# Replacements in an antibody Fv against a metallo-beta-lactamase domain-containing protein

The target is a metallo-beta-lactamase domain-containing protein from Mesangiospermae.

Target sequence: QVIPLPVWHGQGYRSLGFRFGDICYISDVSDIPDETYKLLEDCQLLILDALRPDRSSSTHFGLPRALEEVRKIKPKRTLFTG

Starting Fv, numbered sequentially along each chain: VH: QVQLQESGPGLVKPSETLSLTCTVSGGSISSSFSSWGWIRQPPGKGLEWIGSIYFMELTIYNPSLKSRVTISVDTSKNQFSLKMNSMTAADTAVYYCARLSDGGPEGEINLGDQYFDYWGQGTLVTVSS VL: QSALTQPPSVSGAPGQRVAISCTGSSAIIGARTNVHWYQQLPRTAPKLLIYGNSKRPSGVPDRFSGSQSGTSASLVITGLQPEDEADYFCQSLDIKLDDLVFGTGTKVTVL

The predicted pose of the binder on its target:
Amino acid sequence: QVIPLPVWHGQGYRSLGFRFGDICYISDVSDIPDETYKLLEDCQLLILDALRPDRSSSTHFGLPRALEEVRKIKPKRTLFTG
Amino acid sequence: QVQLQESGPGLVKPSETLSLTCTVSGGSISSSFSSWGWIRQPPGKGLEWIGSIYFMELTIYNPSLKSRVTISVDTSKNQFSLKMNSMTAADTAVYYCARLSDGGPEGEINLGDQYFDYWGQGTLVTVSS
Amino acid sequence: QSALTQPPSVSGAPGQRVAISCTGSSAIIGARTNVHWYQQLPRTAPKLLIYGNSKRPSGVPDRFSGSQSGTSASLVITGLQPEDEADYFCQSLDIKLDDLVFGTGTKVTVL
């Protein structure tokens, strides 16, 4: 079963991450809506696109913002992609 | 091989600010996944984490010390620093800097698997008038 | 305060087995967190002894072993040697508080 994870990708644009059981995959993300965090509960592996330049852009996370999200989501493991 | 060394005053007056610096050698403080921390140990007592800086930018502090602690990085000197305001006699301790690791492969972080793999020798800071 | 509790001291004769417990809440020791151990010889800085519950860094003898079950972790020293006389600290993350927590510490005495 694949669960879509609504996220923001730039101003006014939506994108989707995906959850496969205990694995959450989020790319092309600039912000995560409050309601989406409920879908991220009990995540074991978070795959998160965060290897852009050293700050967040209007369309993507930077590594410091990505770590803040990891602290909020509290997955067991996180793999950063870019 | 990464090595760390603390430097700073050994004596601080009550109510004043402690300022310590950790010099890193044998590796770059500015690598994209590097993280660094400060830990202290009152004489004859246990270890207390003060705070850490992740990816040269994000600081996270011990909740009980957060209001008076600042950790910063100076990449030009390959150093990171601790400032702690409003020192009291209870702050007398050996202060250690250390490298923080998460044990994961490159590009991975495991928040629940954070540990300190290289430590400085420690510097005693006494708070006394 | 949520703390990691260790016995204040344990002792054993050379060659014996000693175990050090490290107990905390489920926010500190559980499925989301691993326990690490440090050895602190007298008047020296702590040294990483065990990480990730049970892994040994290069140079740490295999007579040191760690484990975790439920809300408790354990460091076991087999074949106790005089040079093992030191303080031992466990450490983990309190995931609710975002606090890296060291255990209360255990002094190992070799008789």

Every structure and binding outcome here is computed, not measured.

## VH F55M, VH E108L and VL R32W

Would these replacements in CDR-H2, CDR-H3 and CDR-L1 hurt how the starting design, our first reference, sticks to the target?

Result: Yes, they are predicted to hurt. The candidate trades charges for hydrophobic side chains and loses an aromatic ring at VH 55. Neither design docks reliably, so contacts cannot say why.

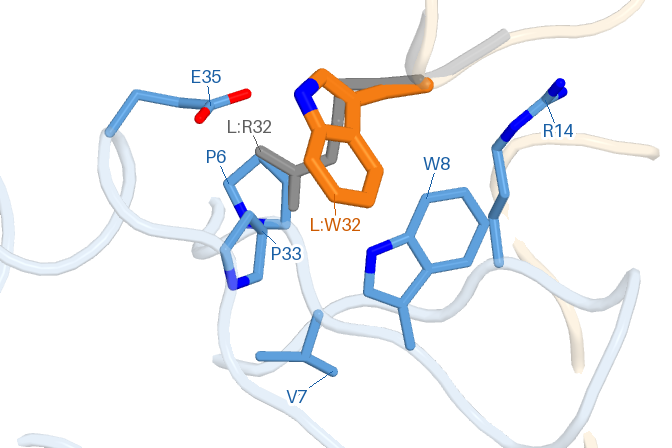
VL R32W near target W8, R14 and E35, with the old binder overlaid on the new pose, the old side chain gray, the new orange and target residues blue. The close-ups each come from a single predicted structure, whose polar contacts are dashed; the description keeps to bonds found in a majority of the models.

## VH F33L, E57W and I60E

Is it correct to say that this CDR-H1 and CDR-H2 candidate outperforms the reference?

Result: Incorrect; it is predicted to underperform. The pose remains uncertain, and no single replacement can be blamed.

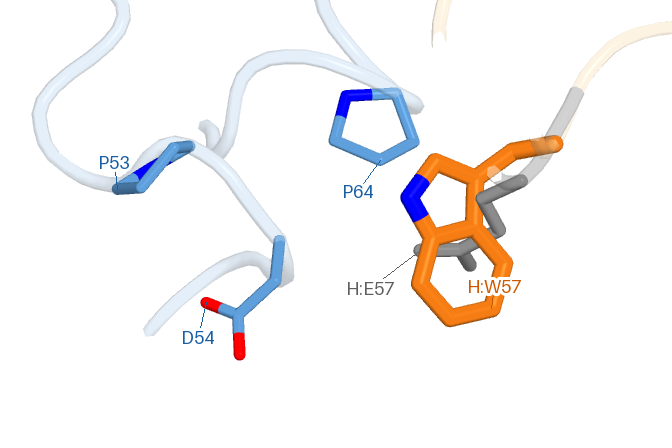
VH E57W with target P53, D54 and P64.

## VH L111M

True or false: L111M in CDR-H3 would favor binding.

Result: False; it is expected to disfavor binding. Methionine is more flexible than leucine, but there is no dependable pose to interpret.

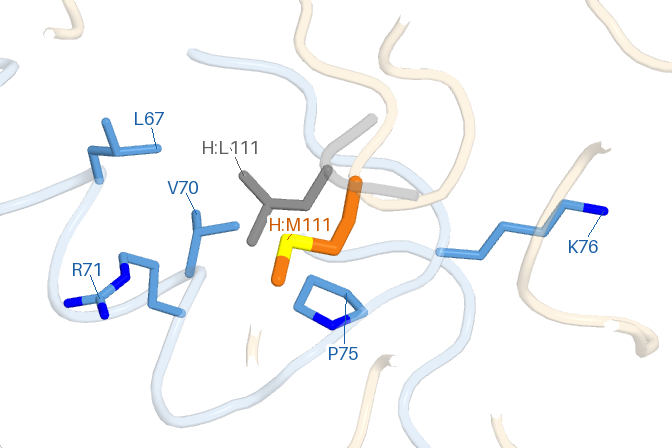
VH L111M with target V70, R71 and K76.

## VH G107P, VH E108D and VL I95V

Would these CDR-H3 and CDR-L3 replacements hurt binding?

Result: Yes, the prediction worsens. Proline restricts the backbone and the other replacements shorten side chains, though unresolved docking leaves the cause open.

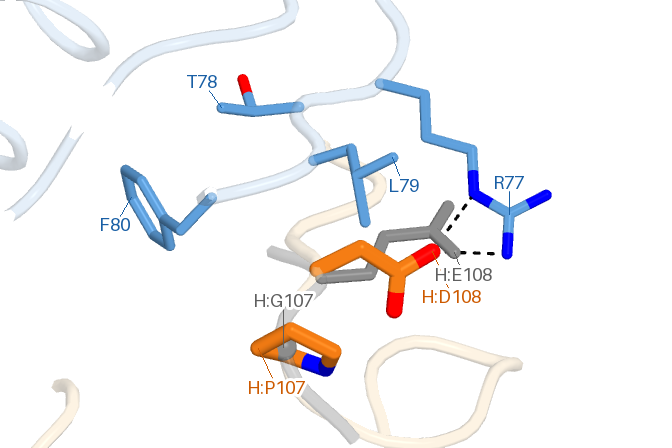
VH G107P and E108D with target R77, T78, L79 and F80.

## VH E57W

Does this CDR-H2 replacement, on its own, outperform the reference?

Result: No; it underperforms in the model. Exchanging an acid for a bulky ring yields no trustworthy pose, and the starting design remains the reference.

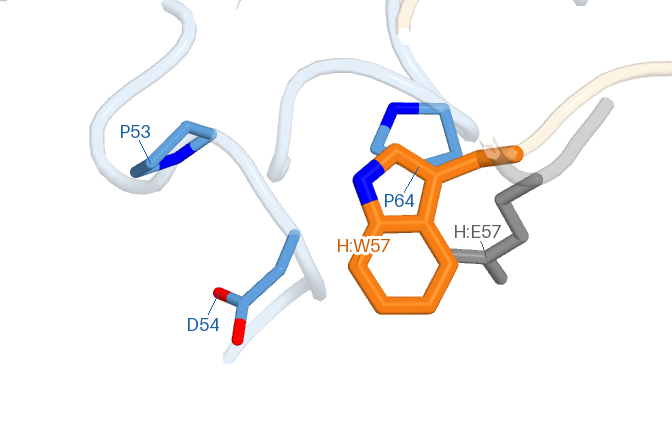
VH E57W with target P53, D54 and P64.

## VH S32R, F33W and L58F

True or false: S32R and F33W in CDR-H1, with L58F in CDR-H2, would favor binding.

Result: True, by prediction, and this candidate becomes the reference. A credible pose appears. VH R32 grazes target L51, VH W33 rests against target L51 and F80, and VH F58 covers target helix residues P64, L67, E68 and R71. The larger rings plausibly suit this exposed hydrophobic surface, although the comparison cannot divide the credit.

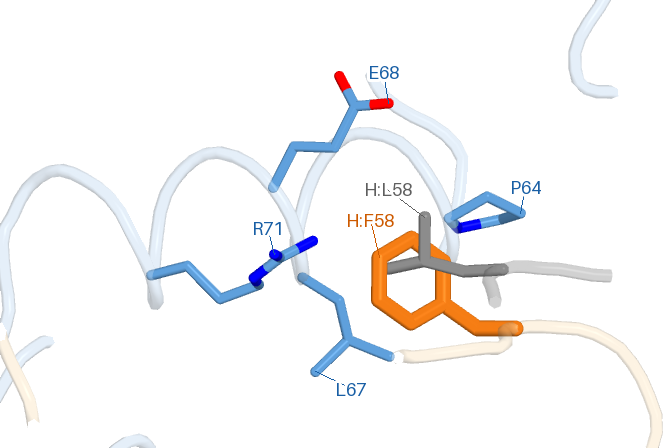
VH L58F with target P64, L67, E68 and R71.

## VH N110E

Would N110E in CDR-H3 hurt binding?

Result: No, it should help, and it is carried forward. The asparagine hydrogen-bonds to the backbone of target K76. Glutamate instead lies against K76 and forms salt bridges with it and target R77, so matching the basic patch probably explains the gain.

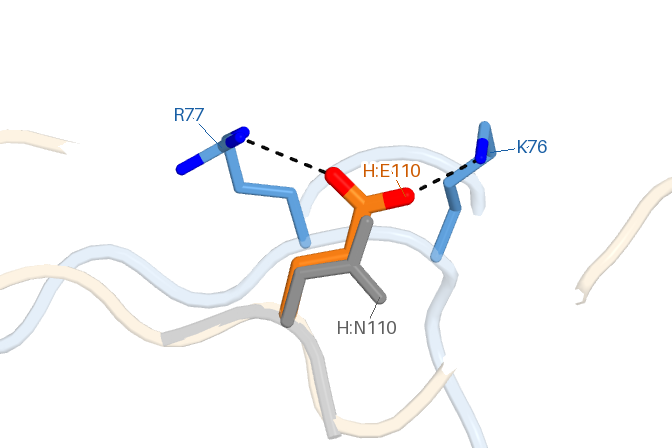
VH N110E with target K76 and R77.

## VH R32K, E57Y and F58I

Is it correct that this CDR-H1 and CDR-H2 candidate outperforms the reference?

Result: Incorrect; its predicted binding is weaker. VH R32 brushes target L51, R52 and L63, whereas lysine only grazes P53. VH 57 shifts from target P64 to P53, and VH I58 keeps target P64 and L67 but misses E68 and R71. VH W33, VH I109 and VL D98 also lose contacts. Thinner coverage of the helix may contribute.

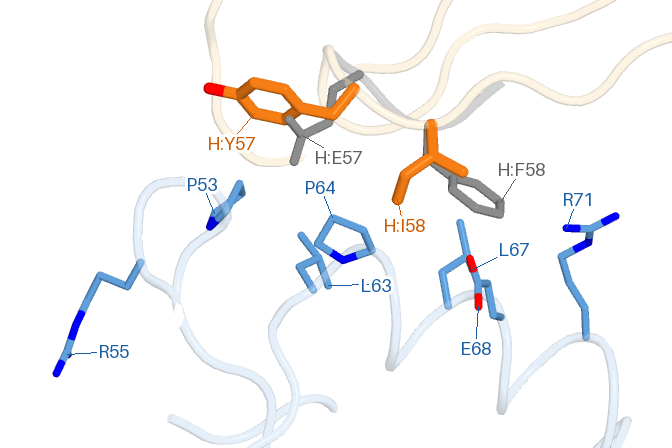
VH F58I and E57Y with target P53, P64, L67, E68 and R71.

## VH R32Y, F55M and E57L

True or false: these CDR-H1 and CDR-H2 replacements would favor binding.

Result: False; the model disfavors them. VH Y32 meets target P53 instead of the arginine's partners. VH F55 touches target L63, L67 and F80, while methionine keeps only L67. VH L57 adds target L67 to P64, and VH L111 gains contacts along target K74 to K76, but VH W33, F58 and I109 each give up some packing. The losses apparently outweigh the gains.

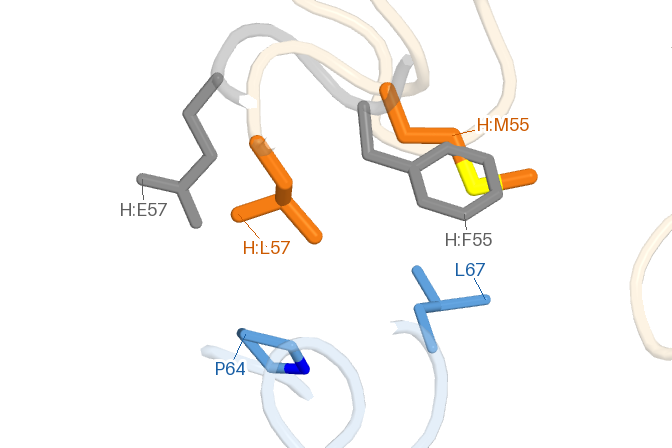
VH E57L and F55M with target P64 and L67, the old binder overlaid on the new pose.

## VH I60Q, G107T and E110W

Would I60Q in CDR-H2, with G107T and E110W in CDR-H3, hurt binding?

Result: Yes, the predicted loss is large. In the reference, VH I60 leans on target R71, VH G107 makes a backbone hydrogen bond with target F80, and VH E110 pairs with target K76 and R77. The candidate has no reliable pose. Losing the acid or crowding the glycine site could each be responsible.

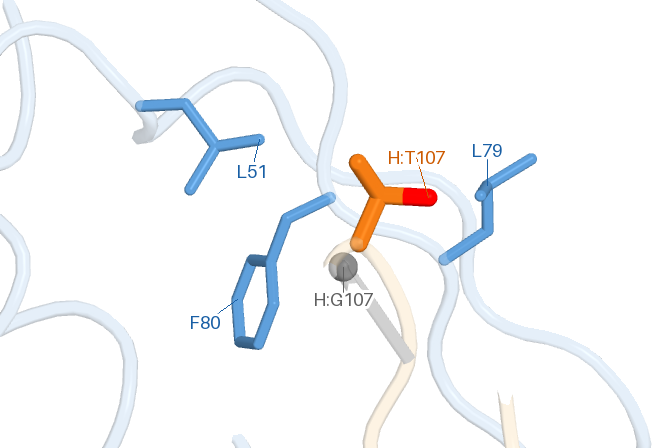
VH G107T with target L51, L79 and F80.

## VH R32S

Does restoring serine in CDR-H1 outperform the reference?

Result: No; it is predicted to underperform by a wide margin. The arginine only lightly touches target L51, R52 and L63, yet the pose becomes uncertain without it. This lone replacement shows that VH R32 matters more than those contacts suggest, perhaps because serine cannot reach the target loop.

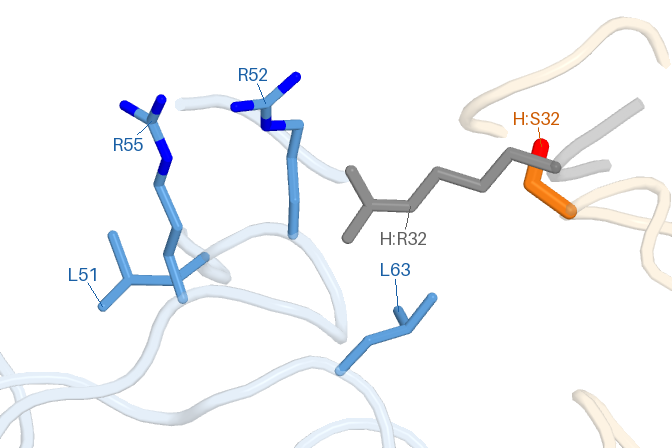
VH R32S with target L51, R52 and L63.

## VH I60P

True or false: I60P in CDR-H2 would favor binding.

Result: False; binding is expected to weaken. Both side chains touch target R71, and the differences lie in CDR-H3. VH L111 gains target K74 and a backbone hydrogen bond to K76 but leaves V70, while VH I109 and E110 lose packing against target L67 and K76, respectively. Proline may distort the backbone enough to shift the fit.

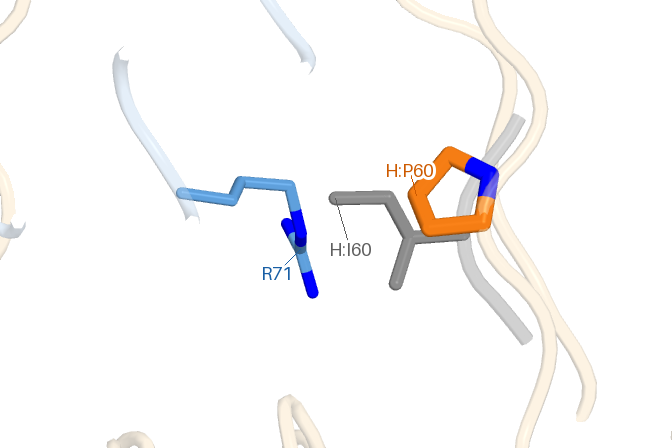
VH I60P with target R71.

## VL I95L

Would I95L in CDR-L3 hurt binding?

Result: No, likely no real effect in the model, so the reference stays. Leucine keeps the backbone hydrogen bond to target K74 but loses the packing against it, and VH I109 leaves target L67. Neither lost contact seems essential.

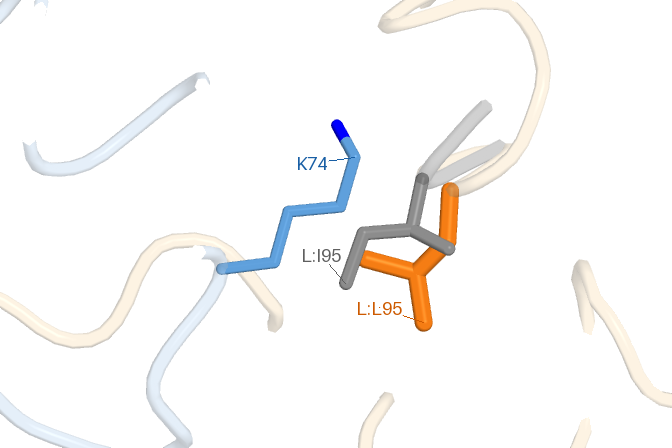
VL I95L with target K74.

## VH F55A

Is it correct that F55A in CDR-H2 outperforms the reference?

Result: Correct, as modelled, and it becomes the reference. Alanine retains only target L63, giving up L67 and F80. However, VH R32 now sits firmly against target L63, and VH Y54 meets and hydrogen-bonds to target R71. Removing bulk may let these neighbors settle closer, which the larger methionine might not allow. The gain comes despite losing the VH E110 salt bridge to target K76 and some packing by VH I109 and VL I95.

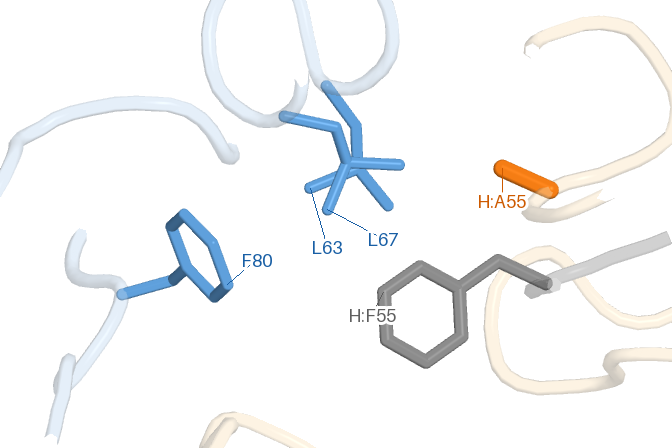
VH F55A with target L63, L67 and F80.

## VH L111M

True or false: L111M in CDR-H3 would favor binding in this reference.

Result: False; it is again predicted to disfavor binding. Leucine touches target V70, R71 and K74, while methionine misses K74. VL R32 also loses its hydrogen bond to the target C43 backbone. Branched leucine may fill this spot better.

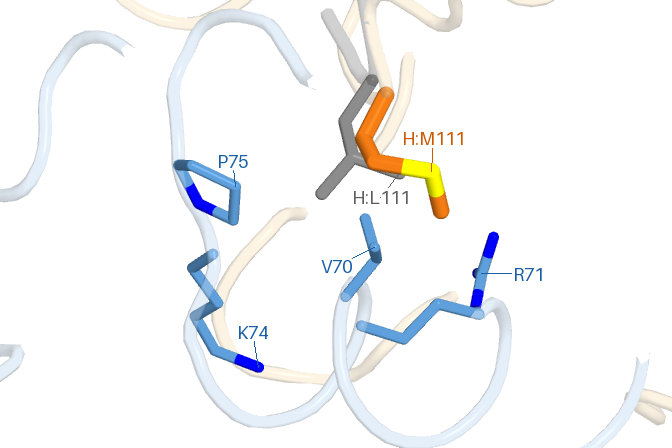
VH L111M with target V70, R71 and K74.

## VH I109Y, L111M and Q114E

Would these CDR-H3 replacements together hurt binding?

Result: No, they should help, and all are kept. Like isoleucine, VH Y109 touches target F80 and forms a backbone hydrogen bond with T78, but it also reaches L67 and V70 and hydrogen-bonds to R71. VH E114 turns a glancing contact with target R71 into a salt bridge. VH M111 touches target R71 and K74 but not V70.

Elsewhere, VH E110 regains its salt bridge to target K76, VL D98 gains one to K74, and VH Y54 loses its packing against R71. Since L111M hurts alone, the tyrosine, the glutamate or both probably drive the improvement, though neither is isolated.

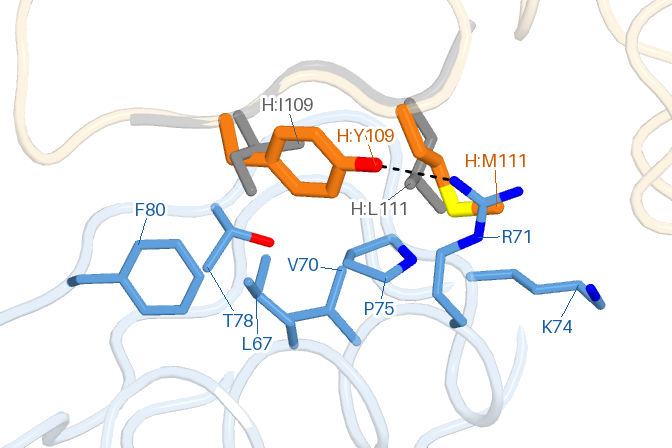
VH I109Y and L111M with target L67, V70, R71, K74, T78 and F80.

## The best design and what the target wants

The best design carries VH S32R, F33W, F55A, L58F, I109Y, N110E, L111M and Q114E, with VL unchanged. Its modelled interface is confident, and its predicted binding is far better than the start's.

Final sequence: VH: QVQLQESGPGLVKPSETLSLTCTVSGGSISSRWSSWGWIRQPPGKGLEWIGSIYAMEFTIYNPSLKSRVTISVDTSKNQFSLKMNSMTAADTAVYYCARLSDGGPEGEYEMGDEYFDYWGQGTLVTVSS VL: QSALTQPPSVSGAPGQRVAISCTGSSAIIGARTNVHWYQQLPRTAPKLLIYGNSKRPSGVPDRFSGSQSGTSASLVITGLQPEDEADYFCQSLDIKLDDLVFGTGTKVTVL

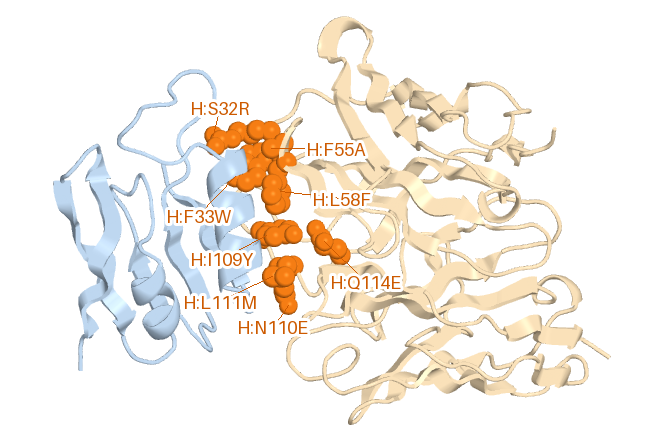
The final complex, with the target pale blue, the binder pale orange and side chains that differ from the start as orange spheres.

The predictions favor aromatics at VH 33, 54, 58 and 109 over the hydrophobic surface of target L63, P64, L67, V70 and F80, with a small alanine at VH 55. They favor arginine at VH 32, which finally hydrogen-bonds to the backbone of target A50 and L51.

The target's basic residues suit acidic partners: VH E108 for R77, VH E110 for K76, VH E114 for R71, and VL D98 for R71 and K74. Backbone hydrogen bonds from VH G107 and Y109 engage the target strand at F80 and T78, while VL A31, R32 and I95 hold the loop around target K74 and K76.

The predictions argue against serine at VH 32, proline at VH 60, and L111M on its own. Replacing VH F58, G107 or E110 also looks risky, though that evidence comes only from combined replacements.